The target was a carrier domain-containing protein from Actinomycetes, possibly just one of its domains.

Target sequence: MHTWDQRFESLLRAVLHDLPDDQQLTADLDTRAAGLTSLAAVDLLLNIEAAYGISIPEDLLKFESFRTPGALWSLVSLVVDRAADTDIANR

Starting Fv, numbered sequentially along each chain: VH: EVQLEQSGAELMKPGASVKISCKATGYTPTNYVDEWIKQRPGHSLEWIGEIVTRFHLIYYNEKVKGKVTFTADASSNTAYMQLSSLTSEDSAVYYCARNDHYYSYWGQGTTLTVSS VL: DIELTQSPATLSVTPGDSVSLSCRASQSVRRGLHWYQQKSHESPRLLIKYASTLMSGIPSRFSGSGSGTDFTLSINSVETEDFGVYFCQQGNSYPFTFGGGTKLDIK

Folding the sequences together gives this model.
Amino acid sequence: MHTWDQRFESLLRAVLHDLPDDQQLTADLDTRAAGLTSLAAVDLLLNIEAAYGISIPEDLLKFESFRTPGALWSLVSLVVDRAADTDIANR
Amino acid sequence: EVQLEQSGAELMKPGASVKISCKATGYTPTNYVDEWIKQRPGHSLEWIGEIVTRFHLIYYNEKVKGKVTFTADASSNTAYMQLSSLTSEDSAVYYCARNDHYYSYWGQGTTLTVSS
Amino acid sequence: DIELTQSPATLSVTPGDSVSLSCRASQSVRRGLHWYQQKSHESPRLLIKYASTLMSGIPSRFSGSGSGTDFTLSINSVETEDFGVYFCQQGNSYPFTFGGGTKLDIK
Repeated sequence: MHTWDQRFESLLRAVLHDLPDDQQLTADLDTRAAGLTSLAAVDLLLNIEAAYGISIPEDLLKFESFRTPGALWSLVSLVVDRAADTDIANR
Repeated sequence: EVQLEQSGAELMKPGASVKISCKATGYTPTNYVDEWIKQRPGHSLEWIGEIVTRFHLIYYNEKVKGKVTFTADASSNTAYMQLSSLTSEDSAVYYCARNDHYYSYWGQGTTLTVSS
Repeated sequence: DIELTQSPATLSVTPGDSVSLSCRASQSVRRGLHWYQQKSHESPRLLIKYASTLMSGIPSRFSGSGSGTDFTLSINSVETEDFGVYFCQQGNSYPFTFGGGTKLDIK
């Protein structure tokens, strides 16, 4: 059981052009071997930010976060959690 | 609106080096890929490589490894391509292109002529 | 490298005709196939990305279809401004490659 939702799954599969539809998207999958290009990573970032209503800070944004689905999900989750904590702190 | 302006035409001797610039104006998005493309007369377009300045990621076509160096200056919004050890095979029009999620912008091209 | 074969090499038509341009990849590029137009003495212009996504500002008479290895660019009712060379480009696998082009000429 992986830790991300279907929304993340669909967004990531849309840019992994070499991943067969019947192959499982695992947390340690090498996204570059699955067809992730620089432009696809840029597109994915924009789509993730829109889908989760977040803005990933520039100092957290590294290509290494795109190397595996698990690493990318960890970054997204971290930013989502920080946005929720900020809302609590401002109350 | 976005414009990519490339440096002017170059006439070079074999063995020299040249640096072609690509300055973007009117561009506000931070997530983009700068691509470099070669077009020789009578040939198709050839992908040279790309640079993602925000990710500090550079990828070269293996055919140009050792000949081409990409750099960028984010403060001036300018990308550069340097070609070294020039030969007549390097004579071509060179394009820069900037791609983001929505748009593809192209520079006007820089004609490089290498002759003895 | 993934080879892209475009056919026909030249297509002569009368304005108002509808045409289809073919691009075939030597191996699957899934939907990572893009179409460009280049008019004489101009830079290429992106028409279609990811096989079928029409770029903003491109007339709706242009459409793209296909996936895997076989792709088609269609122009419904060609206009005089459409003459030029059309290239397909795969952006799925490094190094990216272009087809040899199809020249769309006036008959």

All structures and binding effects here were computed, and none has been tested experimentally.

## Variant 1: CDR-H2

VH L57Y replaced a leucine lying against target F63. Introduced into the binder, it compromised predicted affinity, so the starting design stayed. The variant could not be placed reliably on the target. Burying a hydroxyl beside F63 may have been costly, but there were no contacts to check this against.

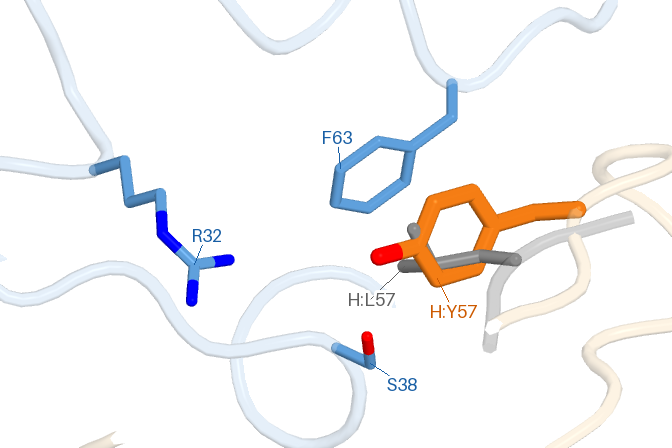
VH L57Y near target R32, S38 and F63, with the old side chain gray, the new one orange and the target's residues blue. The close-ups each come from a single predicted structure, whose polar contacts are dashed; the text goes by what most predictions agree on, which may be fewer bonds.

## Variant 2: CDR-H2 and CDR-H3

In VH H56G + H101R, the first histidine had no consistent partner, while the second hydrogen-bonded to target D43 and touched L46. Next to the starting design, this variant was predicted to bind better, and both changes were kept.

VH R101 formed a salt bridge with target D43, hydrogen-bonded to its backbone and to N47, and still touched L46. VH G56 only grazed target F63, and VH N31 gained contact with target V42. A long, positive side chain plausibly suited the acidic site, though neither change was tested alone.

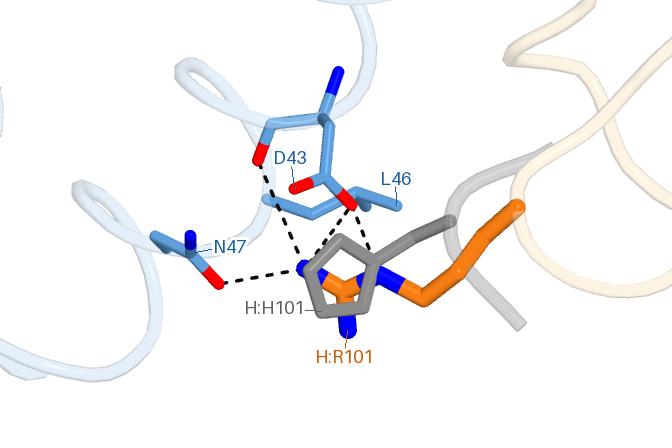
VH H101R with target D43, L46 and N47.

## Variant 3: CDR-H2 and CDR-L3

Next came VH F55M + VH Y59R + VL N92G. VH F55 lay against target A41, V42, L45, L61 and F66, with a backbone hydrogen bond to F63. VH Y59 hydrogen-bonded to target R32, and VL N92 brushed target H17, G35 and T37.

The prediction flagged little effect on affinity, and nothing was kept. VH M55 covered much the same hydrophobic patch without the backbone bond, VH R59 bonded to target S38, and VL G92 only brushed target T37. Methionine seemed a workable substitute on that greasy surface.

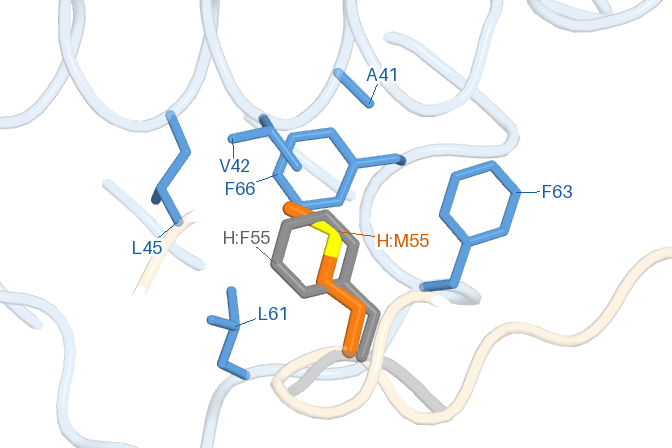
VH F55M with target A41, V42, L45, L61, F63 and F66.

## Variant 4: all three VH loops

VH N31P + L57F + R101G replaced an asparagine touching target V42 and L46, a leucine touching target S38 and F63, and the arginine bound to target D43. Together they conserved predicted affinity and were not adopted.

VH G101 lost the arginine's bonds, and VH P31 kept only target V42. However, VH F57 spread across target A41, K62, F63 and F66, and VH R54 gained a salt bridge to target E58. Gains may have offset losses.

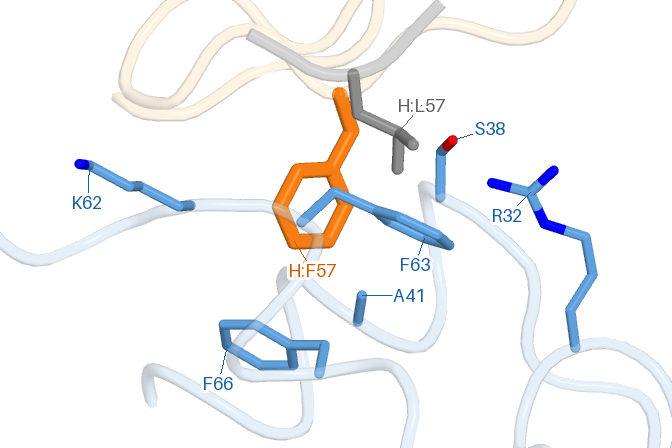
VH L57F with target R32, S38, A41, K62, F63 and F66.

## Variant 5: CDR-H1

VH T30K changed a threonine with no regular target contact. Compared with the best design so far, it was predicted to bind better and was carried forward. The lysine only skimmed target E58. Attraction to that acidic area may have helped, though so faint a contact explained little.

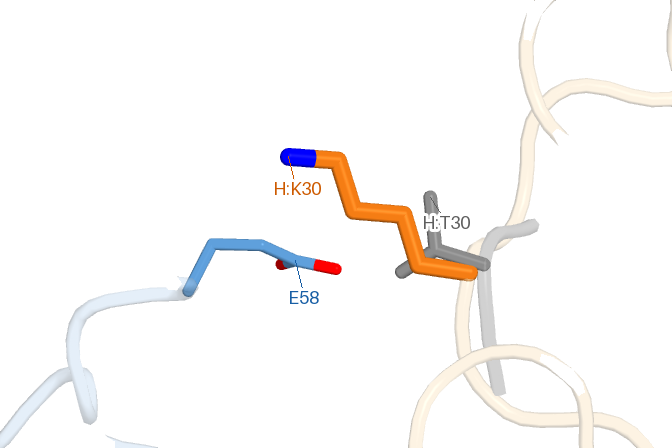
VH T30K with target E58.

## Variant 6: CDR-H3

VH N99I replaced an asparagine at the edge of target L39. The prediction pointed to an affinity loss, and the change was dropped. Isoleucine still only grazed L39, while VH L57 lost contact with target S38. Perhaps the branched side chain disturbed the loop, but the contacts gave no clear reason.

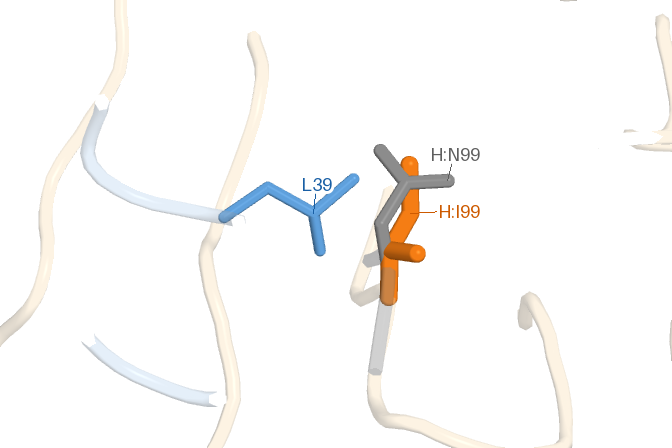
VH N99I with target L39.

## Variant 7: CDR-H1 and CDR-L3

In VH P29R + VH N31Y + VL N92H, the proline had no lasting contact, VH N31 touched target V42 and L46, and VL N92 brushed target T37. The combination improved predicted affinity and became the best design so far.

VH Y31 lay across target V42, L45, L46, E49 and L61 and hydrogen-bonded to E49. VL H92 bonded to target H17, while VH R29 found no partner. VH K30 gained a salt bridge to target E49 and hydrogen bonds to S55 and the I56 backbone, although VH E50, V52 and R54 lost some contacts. Tyrosine seemed suited to a hydrophobic patch with an acidic rim, but the credit could not be divided.

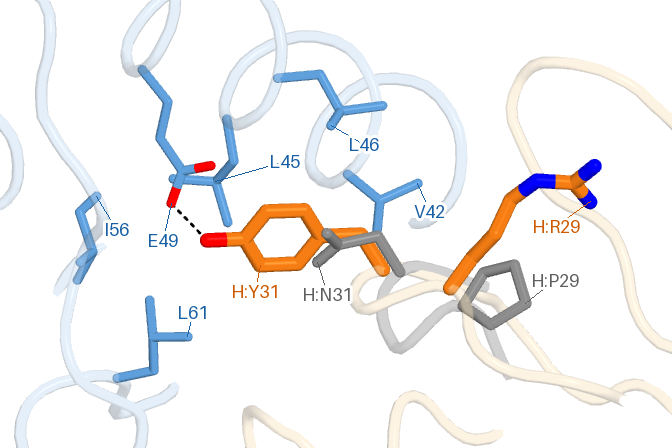
VH N31Y and P29R with target V42, L45, L46, E49, I56 and L61.

## Variant 8: CDR-H1

VH Y31F removed the hydroxyl that bonded to target E49. Next to the best design so far, it was predicted to bind worse, and tyrosine stayed. The ring touched the same residues, but that bond was gone, as were the VH F55 contact with target V42 and the VL H92 backbone bond to target H17. This isolated change suggested that the polar tip mattered.

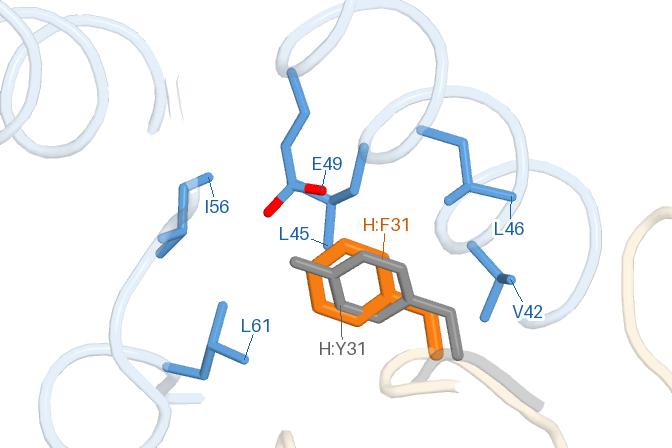
VH Y31F with target V42, L45, L46, E49, I56 and L61.

## Variant 9: CDR-H1 and CDR-H2

VH Y31K + L57F replaced that same tyrosine and the leucine against target F63. Predicted affinity hardly moved, and neither change was kept.

VH K31 touched target L45 and L46 and formed a salt bridge with E49, while VH K30 lost its bonds. VH F57 reached target S38, A41, F63 and F66. Lysine may have preserved the polar link to E49, with the new ring making up for lost packing.

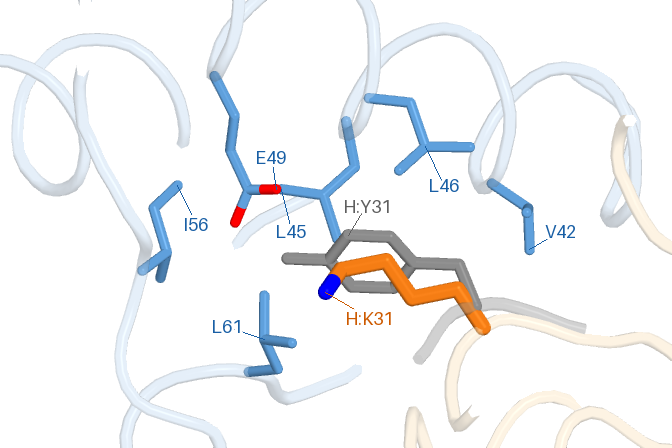
VH Y31K with target V42, L45, L46, E49, I56 and L61.

## Variant 10: CDR-H2 and CDR-H3

VH Y59N + N99Q altered a tyrosine resting on target R32 and the asparagine near target L39. The pair left modeled affinity about the same and was set aside. VH N59 hydrogen-bonded to target R32 and S38, and VH Q99 settled against target L39, but VH K30 lost its bond to target I56. This looked like an even trade.

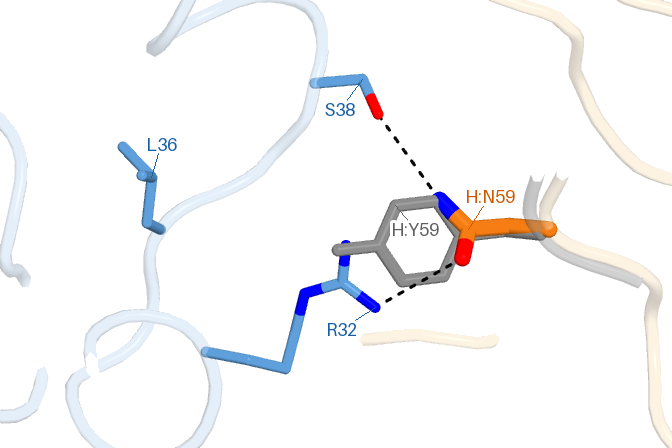
VH Y59N with target R32, L36 and S38.

## Variant 11: CDR-H3 and CDR-L3

VH R101H + VL G91H replaced the arginine bound to target D43 and N47 and a glycine skimming target T37. The variant was predicted to bind worse than the best design so far and was discarded.

VH H101 kept a hydrogen bond to target D43 and contact with L46, but lost the salt bridge and N47. VL H91 reached target L39. Weaker charge pairing or crowding in CDR-L3 could have been responsible.

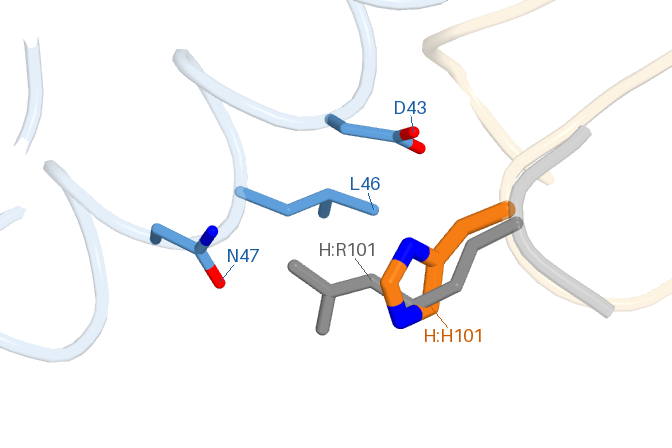
VH R101H with target D43, L46 and N47.

## Variant 12: CDR-H1 and CDR-L3

VH Y31F + VL G91R changed the tyrosine bonded to target E49 and the glycine near target T37. The prediction flagged reduced affinity, so neither was kept. VH F31 lost target E49 and L46, and VL R91 merely brushed target T37. Since VH Y31F was unfavorable alone, it may have accounted for the result.

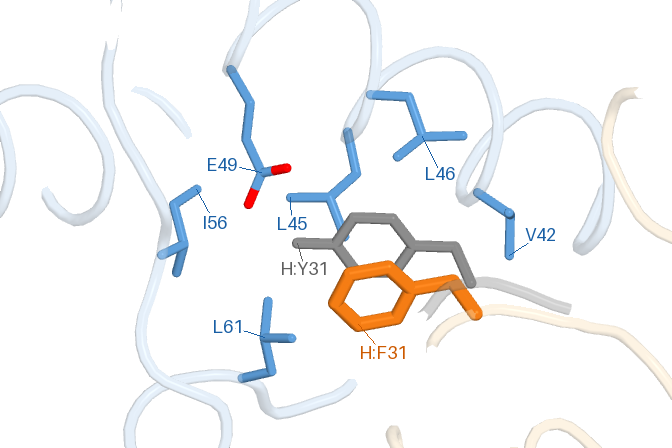
VH Y31F with target V42, L45, L46, E49, I56 and L61.

## Variant 13: CDR-H2

VH F55L replaced the ring against target V42, L45, L61, F63 and F66. It conserved predicted affinity and was not adopted. Leucine retained L45, L61, F66 and the backbone bond to F63, suggesting that this patch needed hydrophobic bulk more than an aromatic ring.

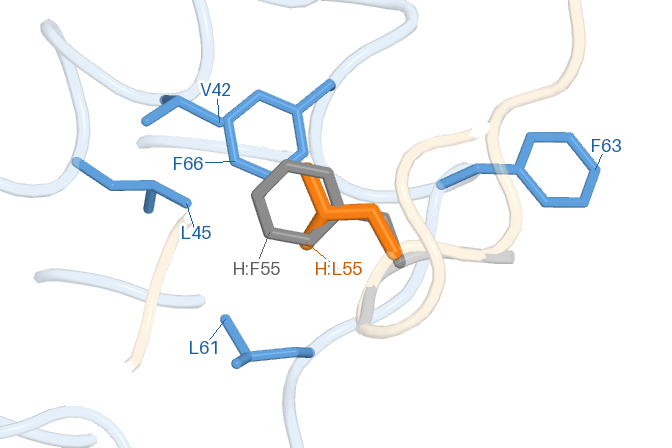
VH F55L with target V42, L45, L61, F63 and F66.

## Variant 14: CDR-H2

VH G56R added a long side chain where glycine skimmed target F63. It was predicted to bind as well as the best design so far, and glycine stayed. Arginine also only skimmed F63, probably pointing into solvent.

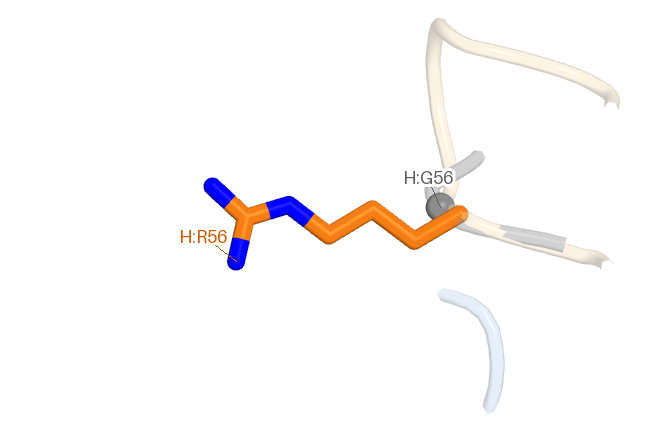
VH G56R, with no target residue close enough to draw.

## Variant 15: CDR-H1 and CDR-L3

VH Y31W + VL F96T replaced the tyrosine bonded to target E49 and a phenylalanine against target T37. The prediction indicated weaker binding, and both were dropped. VH W31 touched target L45, L46, E58 and L61 but lost V42 and E49, while VL T96 had no consistent contact. Either loss could have mattered.

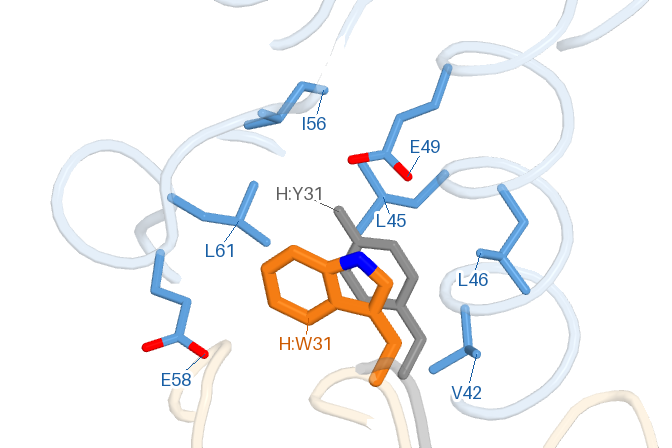
VH Y31W with target V42, L45, L46, E49, I56, E58 and L61.

## Variant 16: CDR-H3 and CDR-L3

In VH N99G + VL Y94R, the asparagine bordered target L39, while the tyrosine touched target R32 and T37 and hydrogen-bonded to the S38 side chain and backbone. Together the changes severely compromised predicted affinity and were rejected.

No dependable binding position emerged. Arginine may have broken the S38 bonds and repelled R32, or glycine may have loosened CDR-H3.

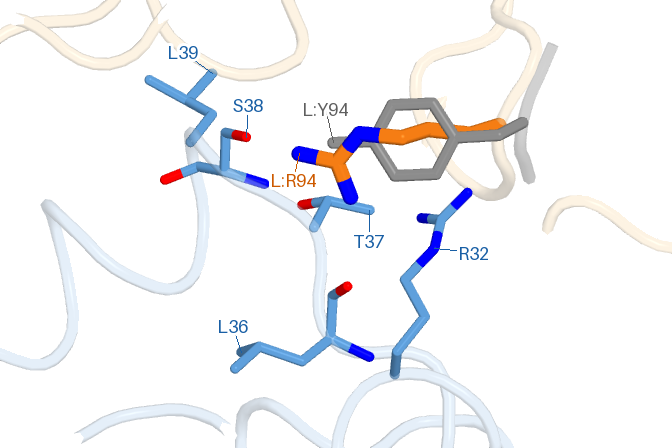
VL Y94R, laid onto the earlier design's pose, with target R32, L36, T37, S38 and L39.

## Variant 17: CDR-H1, CDR-H3 and CDR-L3

VH K30N + VH R101Y + VL H92F replaced the residues bonded to target E49, D43 and H17, respectively. Next to the best design so far, this variant was predicted to bind far worse and was discarded. Its placement on the target was uncertain. Removing several polar anchors at once was a plausible cause, with no single change identifiable as the culprit.

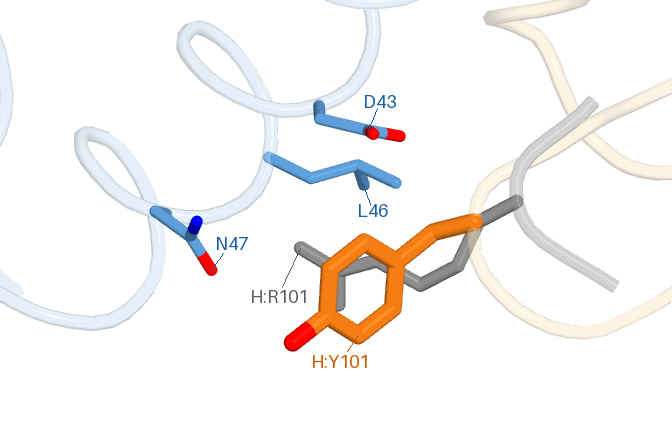
VH R101Y with target D43, L46 and N47.

## What the predictions favored

Variant 7 was the best overall, carrying VH P29R + T30K + N31Y + H56G + H101R and VL N92H. It had a confidently modeled interface and was predicted to bind far better than the start.

Final Fv: VH: EVQLEQSGAELMKPGASVKISCKATGYTRKYYVDEWIKQRPGHSLEWIGEIVTRFGLIYYNEKVKGKVTFTADASSNTAYMQLSSLTSEDSAVYYCARNDRYYSYWGQGTTLTVSS VL: DIELTQSPATLSVTPGDSVSLSCRASQSVRRGLHWYQQKSHESPRLLIKYASTLMSGIPSRFSGSGSGTDFTLSINSVETEDFGVYFCQQGHSYPFTFGGGTKLDIK

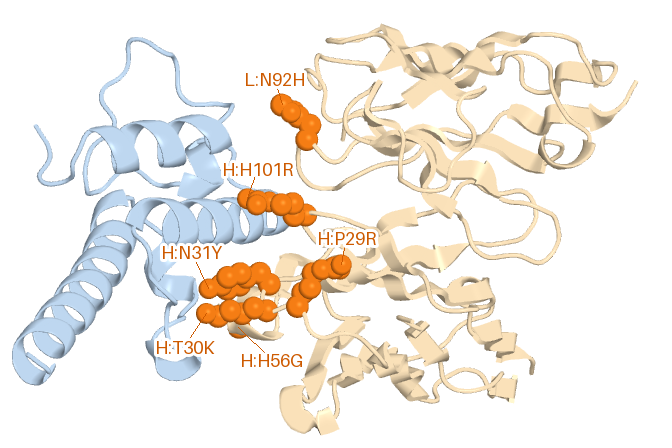
The final complex, with the target pale blue, the binder pale orange and side chains that differ from the start as orange spheres.

The predictions favored covering the target's hydrophobic patch (V42, L45, L46, L61, F63 and F66) while pairing with the acids around it. VH 31 did both as tyrosine, whose hydroxyl reached target E49. VH 55 suited phenylalanine or leucine, and VH 57 suited leucine, with phenylalanine tolerated in combinations.

Positive side chains lined the acidic rim: VH K30 at target E49, VH R54 at target E58 and VH R101 at target D43, although the last could be lost alongside other changes. On the polar side, VL Y94 and VH E50 bonded to target S38, VL H92 and R30 held target H17, and VL F96 covered target T37.

The clearest changes to avoid were VH L57Y, Y31F and N99I, each unfavorable alone. Bulky residues at VL 91 and the loss of VL Y94 or F96 were also suspect, though seen only in combinations. Above all, the predictions favored keeping the polar anchors around the hydrophobic patch rather than stripping several at once.